# Nanobody substitutions against a PqqD family protein

The target was a PqqD family protein from Chamaesiphon, possibly a single domain of it.

Target sequence: MLILTQKVAVKKDILVQDMGGELVLLNLASEEYFGLDDIGNVMWSCLKESDSLQSAYDRLLERFDVSPEVLKQDFLNLVAQFVEHDLVEVTNP

Starting nanobody, numbered sequentially along the chain: QVQLQESGGGLVQAGGSLRLSCAASGSISDIARSGWYRQAPGKEREFVAAIYKGGLTGYADSVKGRFTISRDNAKNTVYLQMNSLKPEDTAVYYCAVRYTLLLPDDYWGQGTQVTVSS

Structure prediction before any mutation:
Amino acid sequence: MLILTQKVAVKKDILVQDMGGELVLLNLASEEYFGLDDIGNVMWSCLKESDSLQSAYDRLLERFDVSPEVLKQDFLNLVAQFVEHDLVEVTNP
Amino acid sequence: QVQLQESGGGLVQAGGSLRLSCAASGSISDIARSGWYRQAPGKEREFVAAIYKGGLTGYADSVKGRFTISRDNAKNTVYLQMNSLKPEDTAVYYCAVRYTLLLPDDYWGQGTQVTVSS
Repeated sequence: MLILTQKVAVKKDILVQDMGGELVLLNLASEEYFGLDDIGNVMWSCLKESDSLQSAYDRLLERFDVSPEVLKQDFLNLVAQFVEHDLVEVTNP
Repeated sequence: QVQLQESGGGLVQAGGSLRLSCAASGSISDIARSGWYRQAPGKEREFVAAIYKGGLTGYADSVKGRFTISRDNAKNTVYLQMNSLKPEDTAVYYCAVRYTLLLPDDYWGQGTQVTVSS
């Protein structure tokens, strides 16, 4: 279970390409491809700029006009999928 | 497995409104993302709007402020409220759902025609 106090880092071997409104991520280590829509792209960008899930979440709150509870639920769900597919590493402080 | 059926399309004058519905044959509460796409004749299918499981929404720039996506889990239905319609919105509109956020959409509807006359 992910919590906002955890540290986060985007993996270094991830190639990113814009493909007509969706983002394609290539994990060079696993050779797997993944797709993100515009919402996912904003979340990915905030993760790249942040050292913790809390910092990324705080940046996302400035970008989305949505309740904090809704944003947190959707954000942490996406981060869990990034971790599952080796796109992001999450560690305890 | 889920089956999707769109409805609510039709002919409308510019400036008018339509509400599209996408009825699912099963529960949509566990679907990670539901979305609307459209395809005009001779053009590629393009993204219109999406809603994530938790309620977060996103829109193509061309429809922001005019279209609203929503869903009703009890009715297993996703909606697209389209206001201030323009002739450029004329297209076949498709509903699609995705069980994971990182993989392509798993299931697509058959589409519903929207025609906006000037």

All structures and binding changes described here came from computational prediction, and none was measured in the laboratory.

## CDR2 and the helix around target D74

The first design made the substitution G55W in the binder's CDR2, where the glycine backbone had hydrogen-bonded to target D74. Compared with the starting nanobody, the initial incumbent, it was predicted to be severely damaging. No reliable binding pose emerged. A loop whose backbone lay so close to a helix probably had little room for an indole ring.

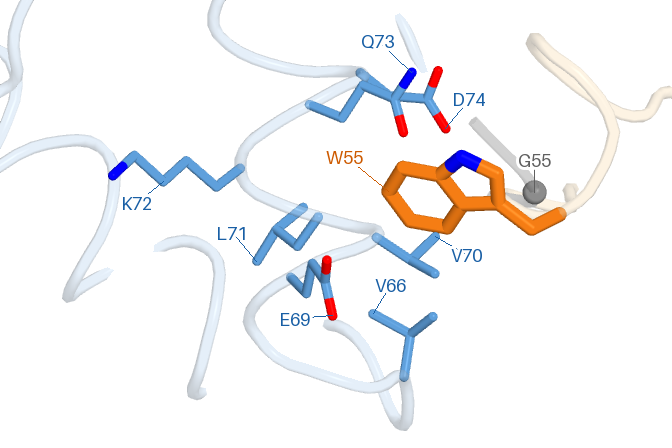
G55W is laid onto the earlier pose near target V70, L71 and D74, with the old side chain gray, the new one orange and target residues blue. In every panel, a dashed line is a polar contact in that particular model; the discussion ignores those that don't recur across predictions.

L56V shortened a binder leucine that had packed against target I39, F64, V66, L71 and D74, while its backbone hydrogen-bonded to D74. The predicted effect was strongly negative, and the complex could not be modelled with confidence. Valine is also hydrophobic, but it branches closer to the backbone and may have fallen short of this largely nonpolar pocket.

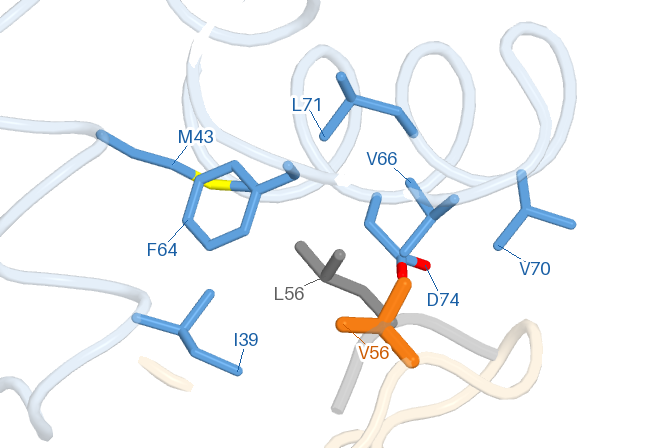
L56V is shown among target I39, F64, V66, L71 and D74.

G54K replaced the neighbouring CDR2 glycine, whose backbone also hydrogen-bonded to target D74. This was predicted to be highly deleterious, and no dependable pose was found. A lysine near an aspartate might have formed a salt bridge, but the turn probably relied on glycine's small size or its unusual range of backbone angles.

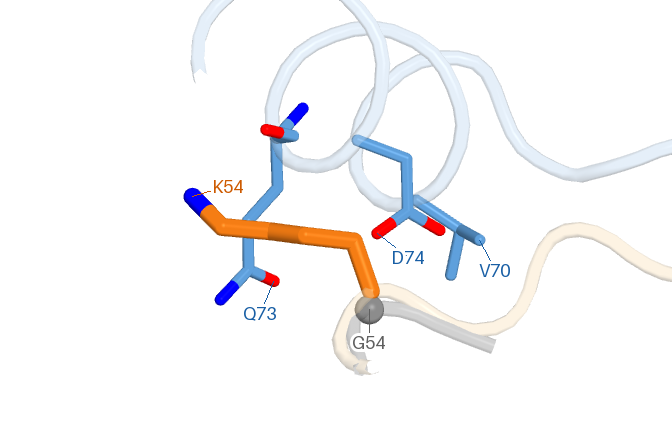
G54K is laid onto the earlier pose beside target V70, Q73 and D74.

Binder Y52 had packed against target D37, I39 and D74 and hydrogen-bonded to both D37 and the backbone of G40. The next design changed it with Y52D, for a strongly negative predicted effect. The binder's placement became uncertain. Aspartate removed the ring and brought a negative charge near two target aspartates, either of which could have been costly.

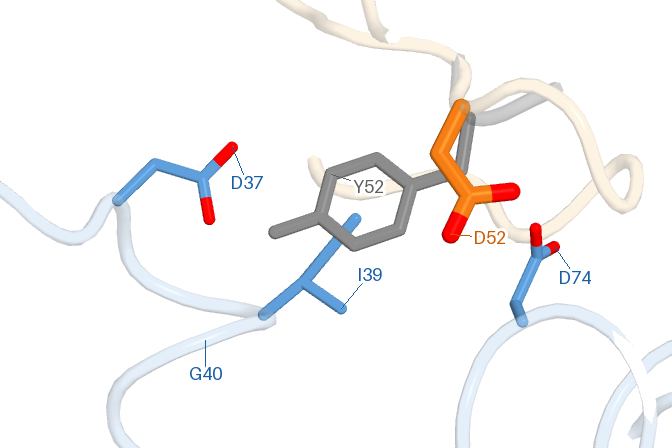
Y52D is laid onto the earlier pose near target D37, I39, G40 and D74.

Y52L exchanged the same tyrosine, with its packing and two hydrogen bonds, for a nonpolar side chain. It was predicted to be very damaging. Leucine still rested against target I39 and D74 but lost the contacts with D37 and G40, suggesting that hydrophobic packing supplied only part of what tyrosine offered.

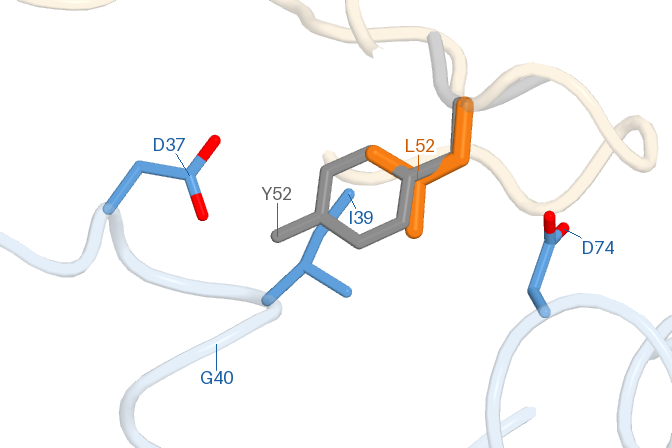
Y52L is shown with target D37, I39, G40 and D74.

With G54R, arginine took the place of the binder glycine whose backbone met target D74. The design was predicted to be strongly deleterious and yielded no credible pose. As with lysine, any attraction to the aspartate apparently failed to offset the cost of a side chain here.

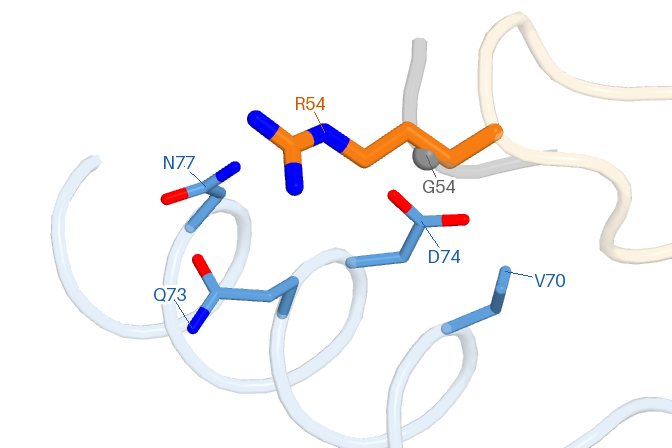
G54R is shown near target V70, Q73, D74 and N77.

G54P put a ring into that same backbone contact with target D74. Its predicted effect was sharply negative, again without a trustworthy pose. Proline has no amide hydrogen to donate and tightly restricts the backbone, so it was probably a poor match for a turn built around glycine.

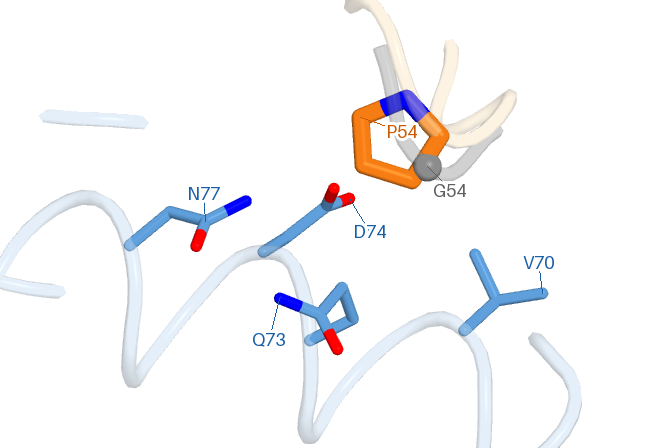
G54P is shown near target V70, Q73, D74 and N77.

## The patch around target F34, and the CDR2 turn

In CDR3, L102I altered a binder leucine that had packed against target F34, L36, Q81, F82 and H85 and formed a backbone-to-backbone hydrogen bond with G35. The substitution was predicted to be advantageous, and this design became the incumbent.

Isoleucine kept all those contacts. Elsewhere, binder Y37 gained a hydrogen bond to target E22, binder F47 packed against target D37, and binder L101 reached target N77. Isoleucine favors an extended backbone, which may have suited pairing with the target's strand, although the unchanged local contacts did not establish a cause.

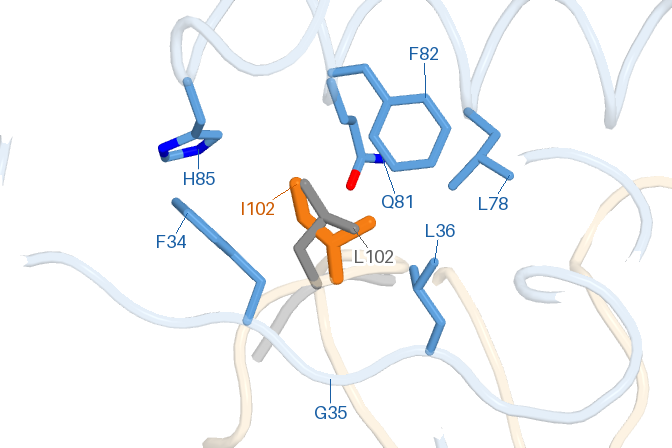
L102I is shown among target F34, G35, L36, Q81, F82 and H85.

G54R was then tried on the incumbent carrying I102, where the glycine backbone still bonded to target D74. Once more it was predicted to be severely damaging, with no reliable pose. The change in CDR3 had evidently not relaxed the demands on the CDR2 turn.

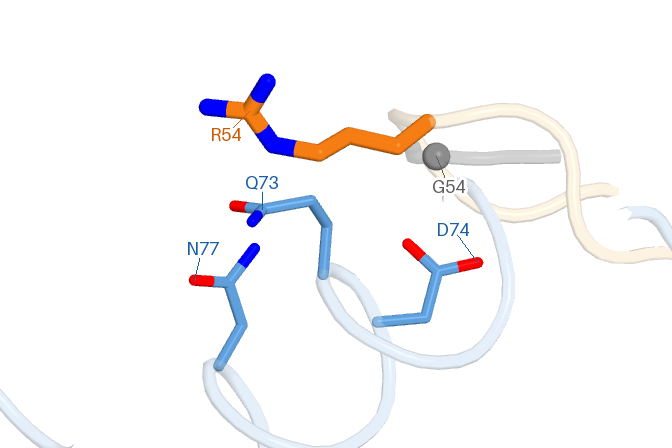
G54R, in the I102 background, is shown near target Q73, D74 and N77.

L103I changed the next CDR3 leucine, which had lain against target F34 and H85. The predicted effect was positive, so the incumbent now carried both I102 and I103. The new isoleucine touched only F34, and the hydrogen bond from binder Y37 to target E22 disappeared. These losses did not explain the gain, though branching near the backbone might have helped shape the loop.

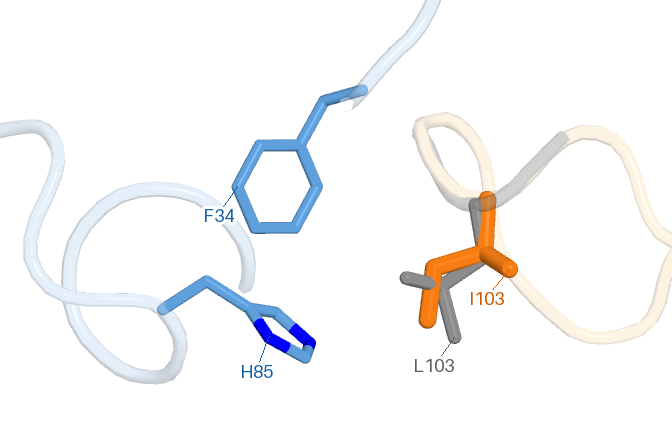
L103I is shown beside target F34 and H85.

## CDR3 near target E22

P104R replaced a binder proline that had only grazed target G35. It was predicted to be deleterious, and the proline stayed. Arginine packed against target E22 and G35 and formed a salt bridge with E22. Those additions may have been outweighed by the loss of proline's rigidity, since an exposed salt bridge often contributes little in water.

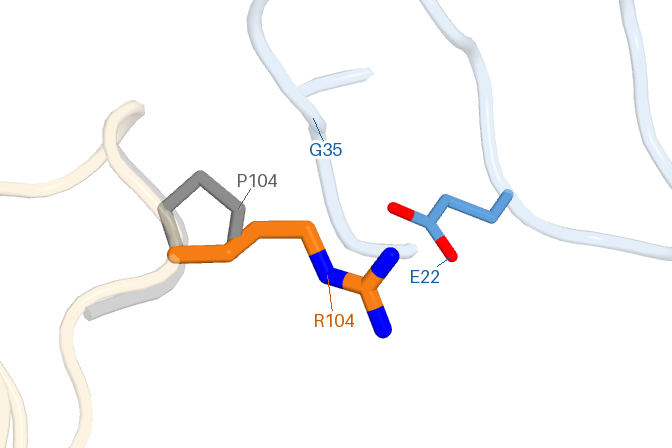
P104R is shown with target E22 and G35.

R98Y acted on a binder arginine that had formed a salt bridge with target E22 in the starting design but made only marginal contact with it in the incumbent. The predicted effect was strongly negative. Tyrosine found no stable target contact, although binder R33 gained packing against target D37. So faint an original contact hardly explained the size of the loss; arginine may have provided longer-range attraction to the acidic target or supported CDR3 itself.

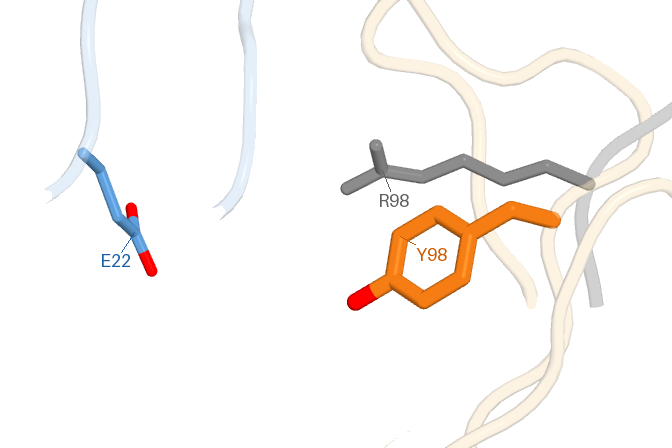
R98Y is shown near target E22.

## Side chains facing target F34 and D37

I102T introduced a hydroxyl where the binder's isoleucine had contacted target F34, L36, Q81, F82 and H85 and paired with the G35 backbone. This design was predicted to be highly damaging, and it had no convincing pose. Threonine branches like isoleucine but is smaller and polar. Branching alone was therefore insufficient, and the site probably needed the nonpolar bulk shared by leucine and isoleucine.

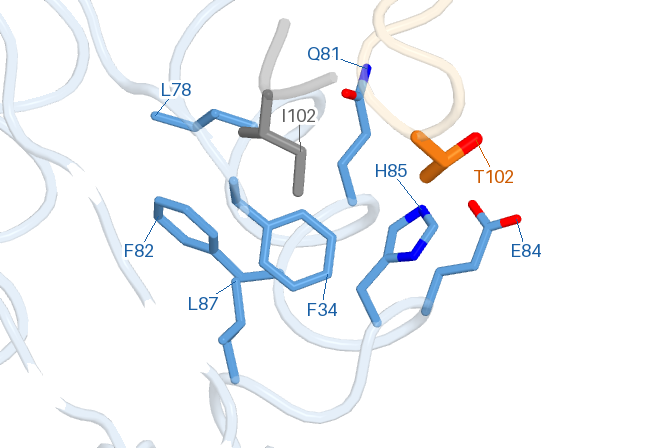
I102T is laid onto the earlier pose among target F34, L78, Q81, F82 and H85.

I103F enlarged the adjacent binder residue, which had packed only against target F34. The substitution was predicted to be deleterious. Phenylalanine touched F34 and restored the H85 contact once made by leucine. Both residues that reached H85 thus fared worse than isoleucine, hinting that side-chain shape mattered more here than a wider footprint.

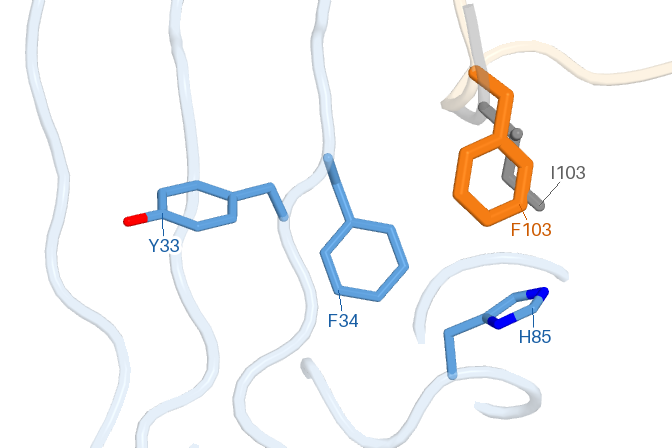
I103F is shown beside target Y33, F34 and H85.

Back in CDR2, Y52M replaced the tyrosine that bonded to target D37 and G40 and packed against D37, I39 and D74. A large negative effect was predicted. Like leucine, methionine retained only the I39 and D74 contacts.

Elsewhere, binder Y37 hydrogen-bonded to target E22, binder F47 packed against target D38, and binder R98 bonded to the target's G35 backbone, but these gains did not compensate. All three replacements pointed toward a need for tyrosine's combination of ring and hydroxyl.

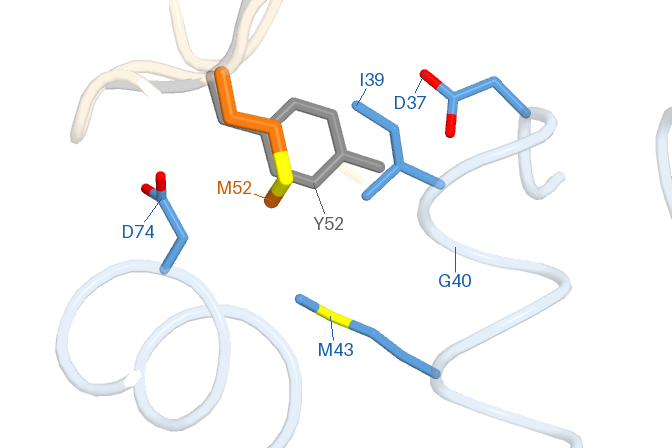
Y52M is shown with target D37, I39, G40, M43 and D74.

## CDR3 along target Q81 and G35

T100S removed a methyl group from a binder threonine that had just brushed target Q81. The design was predicted to be beneficial and became the incumbent, adding S100 to the two isoleucines. Serine hydrogen-bonded to Q81, and binder P104 settled against target G35. Without the methyl group, the hydroxyl was probably freer to turn toward the glutamine.

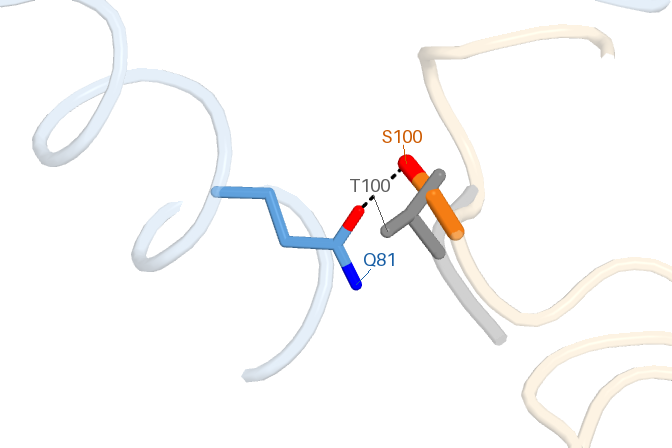
T100S is shown beside target Q81.

L101F changed a binder leucine that had packed against target L78 and Q81, with a backbone hydrogen bond to Q81. It was predicted to be strongly damaging. Phenylalanine kept those same contacts, while binder P104 lost its packing against target G35. The larger ring may have displaced the loop, but the contacts gave little explanation for so large an effect.

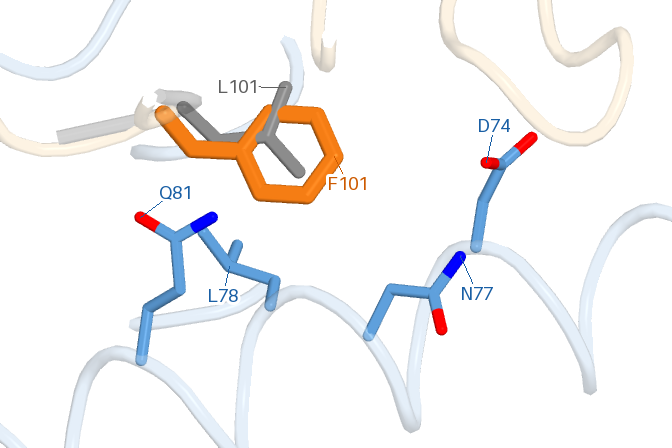
L101F is shown near target D74, N77, L78 and Q81.

P104L replaced the binder proline that now packed against target G35. The predicted effect was negative, although leucine preserved that contact. Since arginine had also touched G35 and fared worse, proline's value probably lay in restraining the loop.

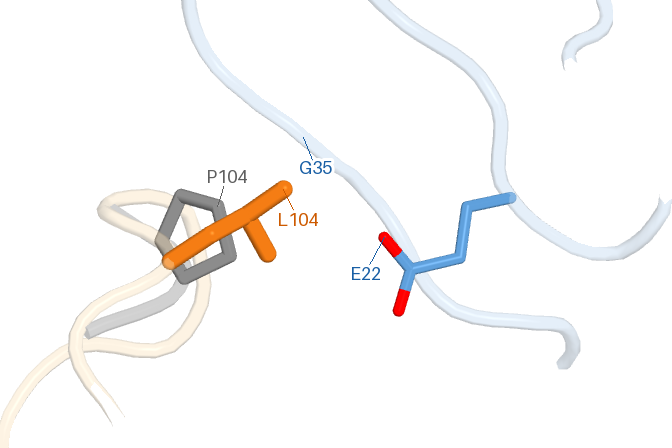
P104L is shown with target E22 and G35.

## The complex and the target's preferences

The best design overall carried T100S/L102I/L103I. It was predicted to be strongly advantageous relative to the starting nanobody, and its interface was modelled with confidence.

Final sequence: QVQLQESGGGLVQAGGSLRLSCAASGSISDIARSGWYRQAPGKEREFVAAIYKGGLTGYADSVKGRFTISRDNAKNTVYLQMNSLKPEDTAVYYCAVRYSLIIPDDYWGQGTQVTVSS

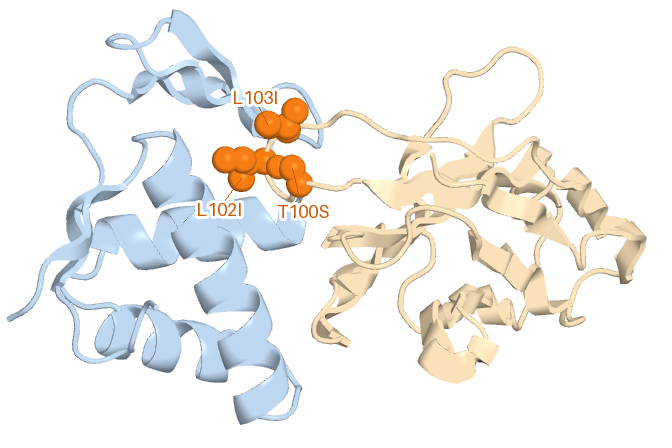
The whole final complex is shown with the target pale blue, the binder pale orange and the substituted side chains as orange spheres.

In CDR2, the predictions favored keeping Y52, with its ring against target I39 and hydrogen bonds to target D37 and G40. They also favored glycines at binder positions 54 and 55, whose backbones met target D74, and the full reach of L56 into the pocket formed by target I39, F64, V66 and L71. Every substitution tried in this loop was predicted to be severely damaging.

In CDR3, the predictions favored a small hydroxyl side chain, S100, beside target Q81, and the aliphatic L101 against target L78. Isoleucine was preferred at binder position 102, among target F34, L36 and F82, and also at 103, followed by a rigid P104. Binder R98 and R33 formed modelled salt bridges with target E22 and D37, although R33 was never varied.

The predictions argued against bulky or constrained residues in the glycine turn, a shorter side chain at 56, a small polar one at 102, aromatic rings at 98, 101 or 103, and replacing Y52 or P104. Adding positive charge at 54 or 104 did not help despite the nearby acidic residues, and the target appeared to reward precise shape and backbone fit more than extra contacts.